Fitting a minibinder to a truncated hemoglobin

How can a small protein cover a long stretch of oily side chains while satisfying the polar groups scattered around them? Burying nonpolar surface pays only if the shapes match, and a polar group taken out of water needs a new partner. That is the problem posed by this site on a group 1 truncated hemoglobin from Streptosporangiaceae. The structures here are computed, as is every verdict on whether a change helps, harms or preserves binding; nothing is measured.

Target sequence: MITSPSYYDQIGGAPVVRDVVEHFYERVLGDDDLKPYFTGIDMPRLKRHMVMLLCSVLGGPETYEGRDLGEAHAGMGITSQHYDKVGEHLFAVLKAGGVGEDILRDVGLVLAKVKSSIVADPAETAD

Starting binder: MPKEKLTREERREREQRIAAINAIAYLIFFMLKNGNGVEDEEEIIRKAKIFYEADKEFIKELL

The two are predicted to dock like this:
Amino acid sequence: MITSPSYYDQIGGAPVVRDVVEHFYERVLGDDDLKPYFTGIDMPRLKRHMVMLLCSVLGGPETYEGRDLGEAHAGMGITSQHYDKVGEHLFAVLKAGGVGEDILRDVGLVLAKVKSSIVADPAETAD
Amino acid sequence: MPKEKLTREERREREQRIAAINAIAYLIFFMLKNGNGVEDEEEIIRKAKIFYEADKEFIKELL
Repeated sequence: MITSPSYYDQIGGAPVVRDVVEHFYERVLGDDDLKPYFTGIDMPRLKRHMVMLLCSVLGGPETYEGRDLGEAHAGMGITSQHYDKVGEHLFAVLKAGGVGEDILRDVGLVLAKVKSSIVADPAETAD
Repeated sequence: MPKEKLTREERREREQRIAAINAIAYLIFFMLKNGNGVEDEEEIIRKAKIFYEADKEFIKELL
């Protein structure tokens, strides 16, 4: 069996991850439905955290600090509309970065199939 | 002031929403890394919730 470079290495490593994160949050912060949640947030710190986690997820050299994960039991605090918008924003960035549409379509189908198990109703976010 | 004075409810909503947004992004990358069609739905759901819970703890520090 031939081992291949990590996906992190294949896409270009940390510089590519940083670029995707920058463009992703540009789109999120330009979306009137999503941006209010980020008001007052230390965006440079948030973006750095996301870069570190993504590099770890993709198999890069960075180690995600605080990766101790708790068990999740309920839907996440996101609405159906926001779920879709996040996917759309990141897909736009990935498509511009050269990720094939067939791959994105397949990922989108999986996202649609799991959506009802991930989203929560608005009442959970108002708690 | 980078951190506004938020009510307890507003802080909780922001924690949950930001963490969820980030977790979906992490999940999309996880699926890209592992190839489409090789992940079953239950594993995808479990990963999303794990990313969400972990990120929520970090987001508390930002708020």

The binder has 63 residues and meets the target with two helices. Each round changes the parent sequence, meaning the best binder so far, and is compared with it.

Round 1. What follows from making R17L, K33L and I45Y together?

Prediction: The design ranks worse and is set aside. The binder's Arg17 hydrogen bonds to the target's Tyr37, His82 and Gly77 backbone, which leucine cannot do. Binder Leu33 likewise gives up a bond to the backbone of target Val57. Binder Tyr45 finds new backbone partners but leaves target Val114. The lost polar links may outweigh the new ones.

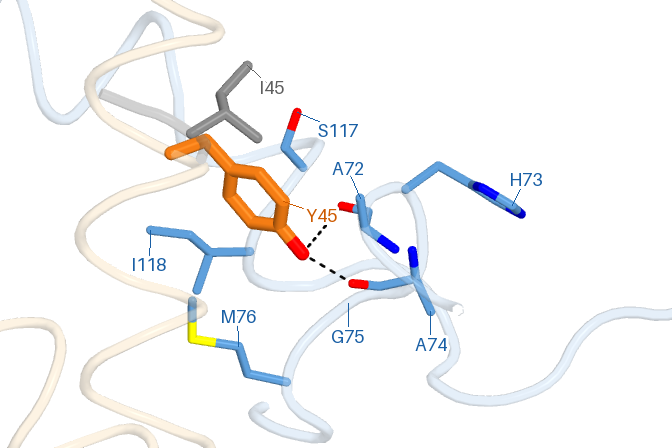
I45Y near target Ala72, Ala74, Met76 and Ser117, with the old side chain gray, the new one orange and target residues blue. Only one of the repeated predictions is pictured each time, with dashes for its possible hydrogen bonds; the description keeps to bonds found in a majority of the models.

Round 2. How does the first helix take A25I and F29M?

Prediction: Computed binding holds about level, so the parent sequence stays. The binder's Ile25 extends beyond target Phe24 to Tyr25, Met50 and Leu90, while its Met29 loses the phenylalanine's contacts with target Val20, Leu54 and Leu90. Gain and loss may cancel.

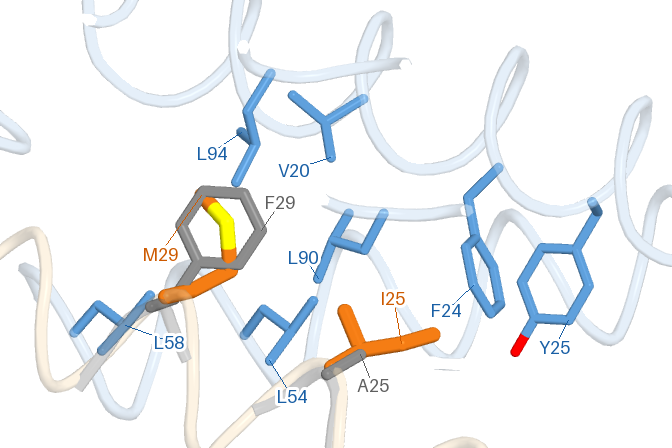
F29M and A25I among target Phe24, Tyr25, Leu58, Leu90 and Leu94.

Round 3. What do E13R, K33A and F51Y do?

Prediction: The rank hardly moves, and none is kept. The binder's Ala33 still meets target Tyr7 and Leu58 without the bond to Val57, suggesting that this bond is dispensable. Binder Tyr51 rests on target Val57 as phenylalanine does, and binder Arg13 finds no lasting partner.

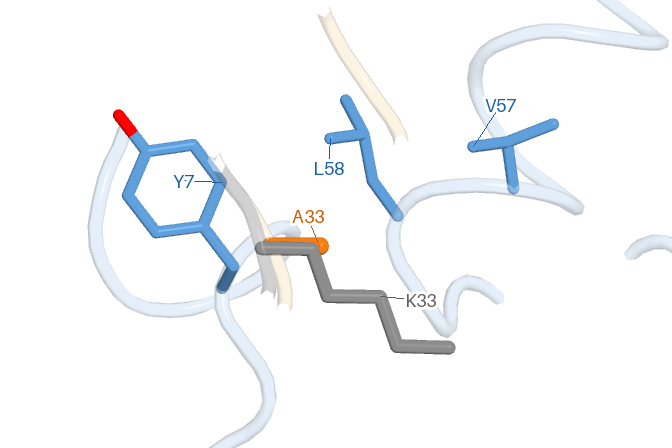
K33A beside target Tyr7, Val57 and Leu58.

Round 4. Do R12Y and A54M make a difference?

Prediction: Predicted binding is about the same, and the parent sequence stands. Binder position 12 stays clear of the target either way. The binder's Ala54 grazes target Tyr64, and methionine, though longer, settles against nothing.

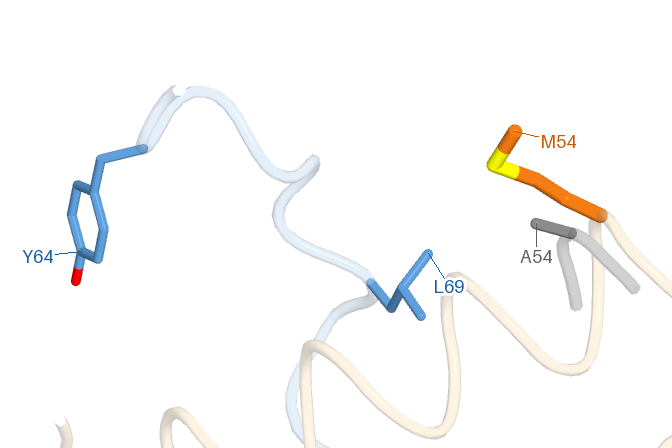
A54M near target Tyr64 and Leu69.

Round 5. What comes of R14L with L63I?

Prediction: This pair ranks about level and is not adopted. The binder's Leu14 keeps the contact with target Tyr37 but drops arginine's bond to the Thr39 backbone. Binder Ile63 lies against target Ile41 just as leucine does. Both edge positions appear tolerant.

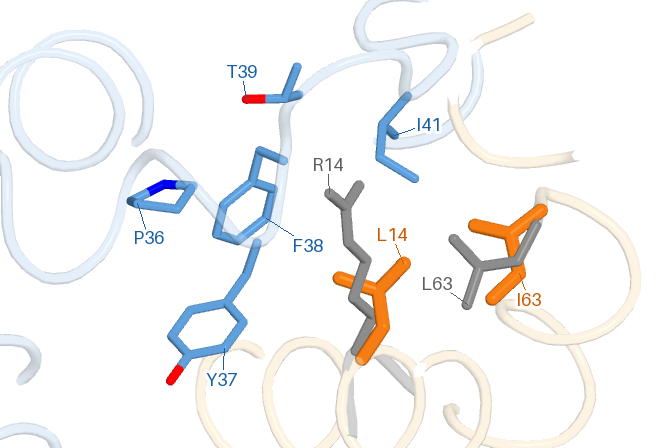
R14L and L63I near target Tyr37, Thr39 and Ile41.

Round 6. How does the binder fare with K3L, I45L and K49R?

Prediction: Computed binding goes up, and all three enter the parent sequence. The binder's Leu3 settles against target Gly40. Its Leu45, branching farther from the backbone than isoleucine, adds target Ile118 to Val114 and Ser117. Its Arg49 trades lysine's contacts for hydrogen bonds to the backbone of target Ala74 and Gly75, plausible partners because loops leave carbonyls exposed. The credit cannot be divided among the changes.

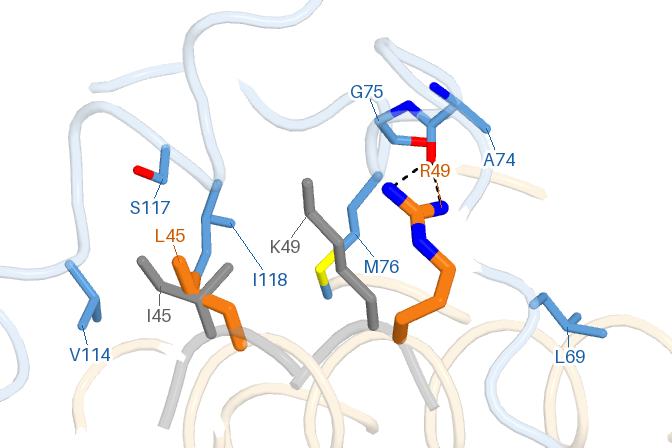
K49R and I45L near target Ala74, Gly75, Val114, Ser117 and Ile118.

Round 7. What is the effect of L3I, Y52W and I59M?

Prediction: Predicted binding is weaker, so the changes are dropped. The binder's Tyr52 both touches target Met76 and bonds to its backbone; tryptophan lacks the hydroxyl and keeps only the touch. Binder Ile3 slips off target Gly40, and binder Met59 only skims the surface. Either loss could contribute.

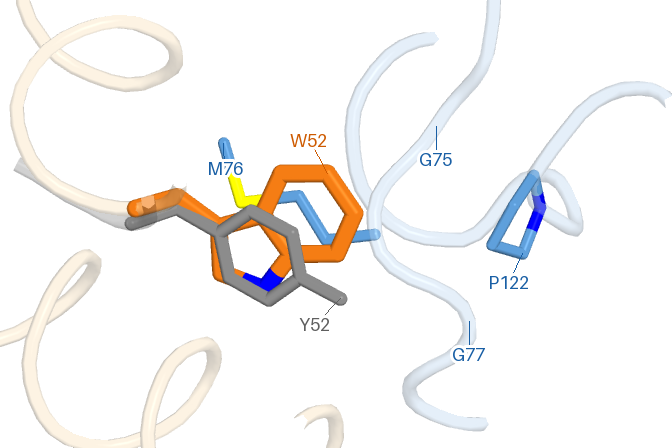
Y52W near target Gly75, Met76 and Gly77.

Round 8. What happens with R12Q and N22R?

Prediction: The design ranks far worse and is discarded. The binder can no longer be placed reliably, so there are no new contacts to read. Its position 12 has already tolerated tyrosine, which points suspicion at position 22. There, asparagine bonds to target Tyr25 beside Met50, and a long, charged arginine may not fit.

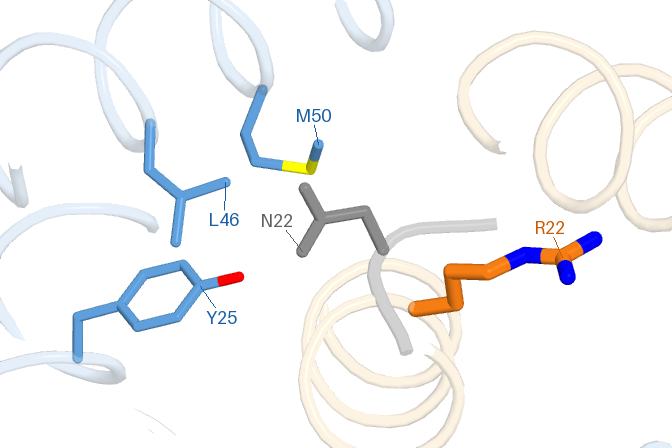
N22R near target Tyr25, Leu46 and Met50.

Round 9. Where does pairing F29M with A54I lead?

Prediction: Predicted binding is stronger, and the parent sequence takes both. The binder's Ile54 spreads beyond target Tyr64 to Leu53, Glu65 and Gly66. Its flexible Met29 gives up target Val20 but keeps Leu54, Leu58, Leu90 and Leu94. Since F29M appears in a neutral pair in round 2, the added packing at position 54 is a tempting explanation, though neither change is tested alone.

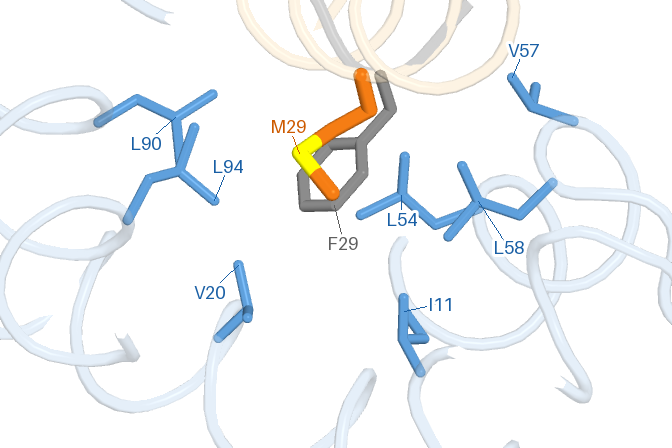
F29M among target Val20, Leu54, Leu58, Leu90 and Leu94.

Round 10. How do N22M, Y26M and K33V play out?

Prediction: Computed binding goes down, and the parent sequence remains. The binder's Met22 shifts to target Leu46 and His49, abandoning the bond to Tyr25. Binder Met26 keeps the tyrosine's neighbors, and binder Val33 loses a backbone bond that seems expendable from round 3. Position 22 is again a reasonable suspect.

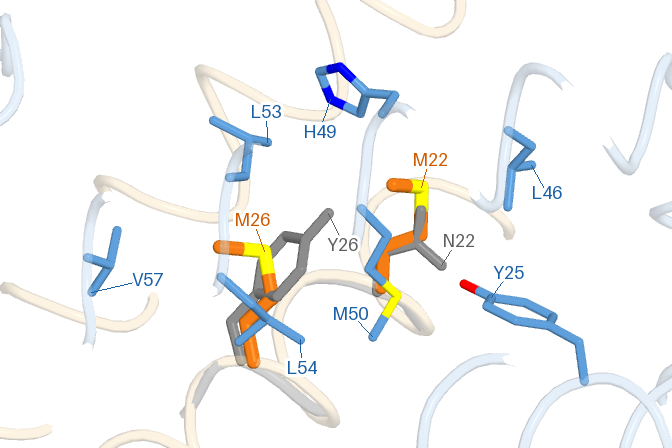
Y26M and N22M near target Tyr25, Leu46, His49, Met50 and Leu54.

Round 11. What about I28V and L45I?

Prediction: The pair ranks worse and is left behind. The binder's smaller Val28 retains target Leu90, Phe91 and Leu111 and adds Val107, though it may fill the space less fully. Binder Ile45 loses target Glu71, Ala74 and Ile118. With round 6, this suggests that leucine's shape suits that spot.

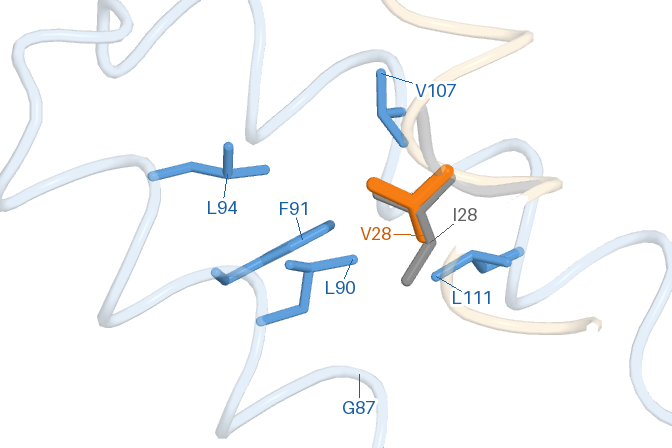
I28V among target Leu90, Phe91, Val107 and Leu111.

Round 12. What results from N22E, M31Y and F51Y?

Prediction: Predicted binding is far weaker, and nothing carries forward. The binder's Glu22 keeps the bond to target Tyr25 but puts a charge against Leu46 and Met50, probably at a cost in lost hydration. Binder Tyr31 leaves target Leu111 and touches Asp106. Binder Tyr51 exchanges target Tyr64 for Leu53 and a bond to Glu62; its tolerance in round 3 makes it a less likely cause.

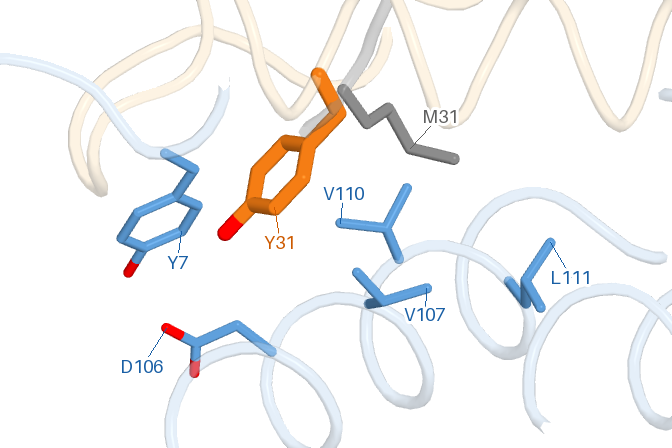
M31Y near target Asp106, Val107, Val110 and Leu111.

Round 13. How does the design respond to M1F, A20Q and D55S?

Prediction: It ranks worse, leaving the parent sequence in place. The binder's Asp55 hydrogen bonds to target His49, which the shorter serine does not reach. Binder Gln20 gains bonds to the backbone of target Met76 and Gly77, while binder Phe1 stays peripheral. The lost histidine link may matter more than those gains.

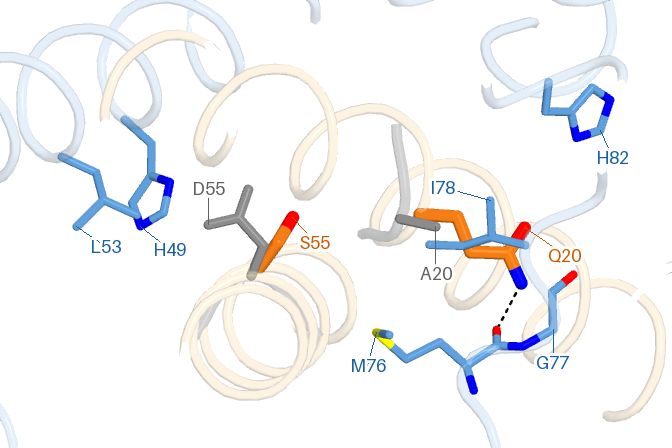
A20Q and D55S with target His49, Met76, Gly77 and Ile78.

Round 14. What do Q16R and N22E bring?

Prediction: Computed binding falls, and neither is retained. The binder's Arg16 only brushes the target. Its Glu22 again bonds to target Tyr25 while lying against Leu46 and Met50, so keeping that bond is apparently not enough. A small, neutral side chain may be needed too.

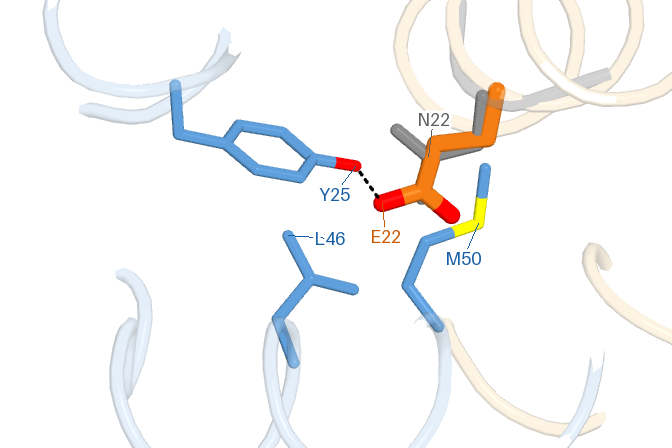
N22E beside target Tyr25, Leu46 and Met50.

Round 15. How does M31Y combine with K33A?

Prediction: Predicted binding is weaker, and the pair is dropped. The binder's Met31 nestles among target Val107, Val110 and Leu111, whereas the rigid tyrosine keeps only Val110. Binder Ala33 now loses target Leu58 as well as the Val57 bond. Because K33A is tolerated in round 3, tyrosine is the likelier cause.

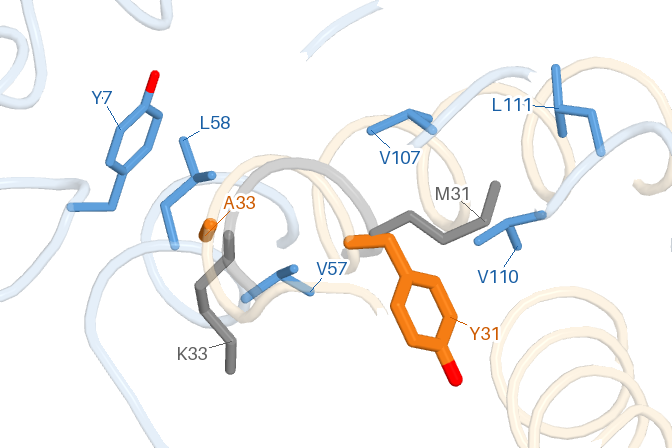
K33A and M31Y with target Tyr7, Leu58, Val107, Val110 and Leu111.

Round 16. What is the outcome of Q16R with E41V?

Prediction: The design ranks worse, and the parent sequence holds. The binder's Glu41 lies along target Lys113 and Val114; valine keeps only Val114 and removes a negative charge near the lysine. Binder Arg16 again makes little contact, but it is shared with round 14 and cannot be cleared of blame.

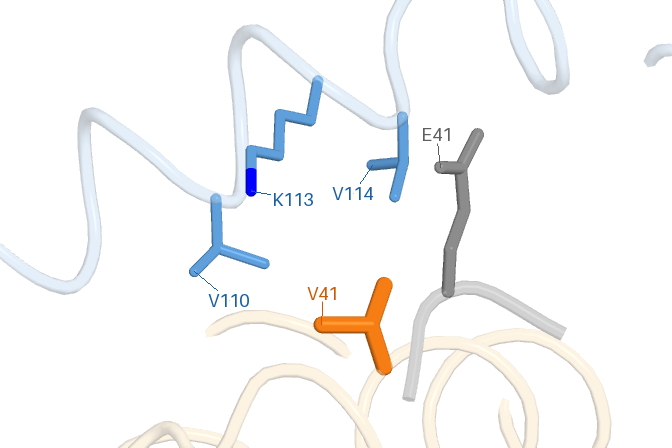
E41V near target Val110, Lys113 and Val114.

Round 17. What follows from R17K, R49K and D55A?

Prediction: Computed binding drops sharply, and the changes are rejected. The binder's Lys17 keeps the bond to target Gly77 but loses those to Tyr37 and His82. Its Lys49 loses the bonds to the target's His73 and Gly75 backbone, and its Ala55 lets go of target His49. Lysine preserves charge but lacks arginine's broad array of hydrogen bond donors, which may explain part of the drop.

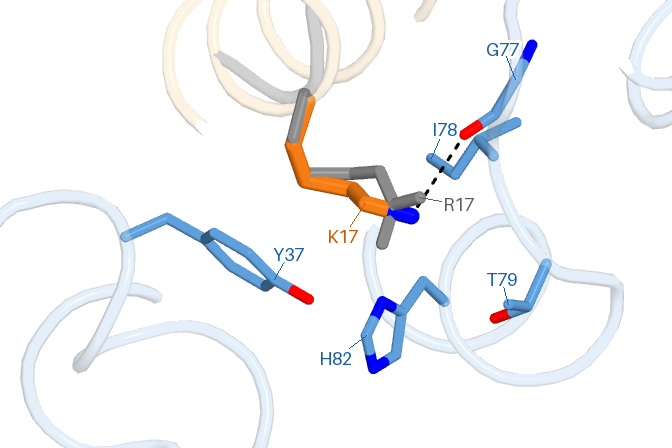
R17K near target Tyr37, Gly77, Ile78 and His82.

The best design overall is the one from round 9, carrying K3L, F29M, I45L, K49R and A54I. It ranks far better than the start, and its interface is predicted with confidence.

Final binder: MPLEKLTREERREREQRIAAINAIAYLIMFMLKNGNGVEDEEEILRKARIFYEIDKEFIKELL

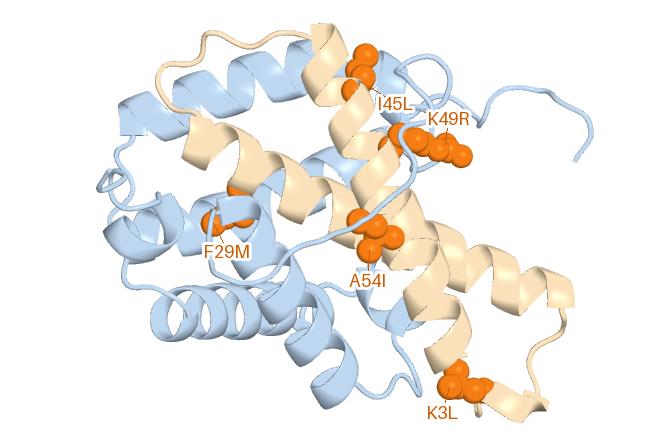
The whole final complex, with the target pale blue, the binder pale orange and side chains that differ from the start as orange spheres.

What does this target want? The predictions favor a nonpolar face on the binder's first helix, where Ile21, Ile24, Ile28, Met29 and Met31 cover target residues including Phe24, Val86, Leu90, Leu94 and Leu111. On the second helix, they favor leucine at 45 against target Val114 and Ile118, and isoleucine at 54 against target Leu53 and Tyr64.

Around that core, they favor specific polar partners: binder Arg17 for target Tyr37 and His82, a small neutral Asn22 for target Tyr25, Arg49 for the loop backbone around target Gly75, and Asp55 for target His49. Binder Glu41 and Tyr52 also look worth keeping, while positions 12, 14 and 63 appear more forgiving.

The predictions argue against charged or long side chains at binder position 22, tyrosine at 31 or 45, and shortening the side chains at 17, 49 and 55. Since every round combines changes, each preference remains an inference.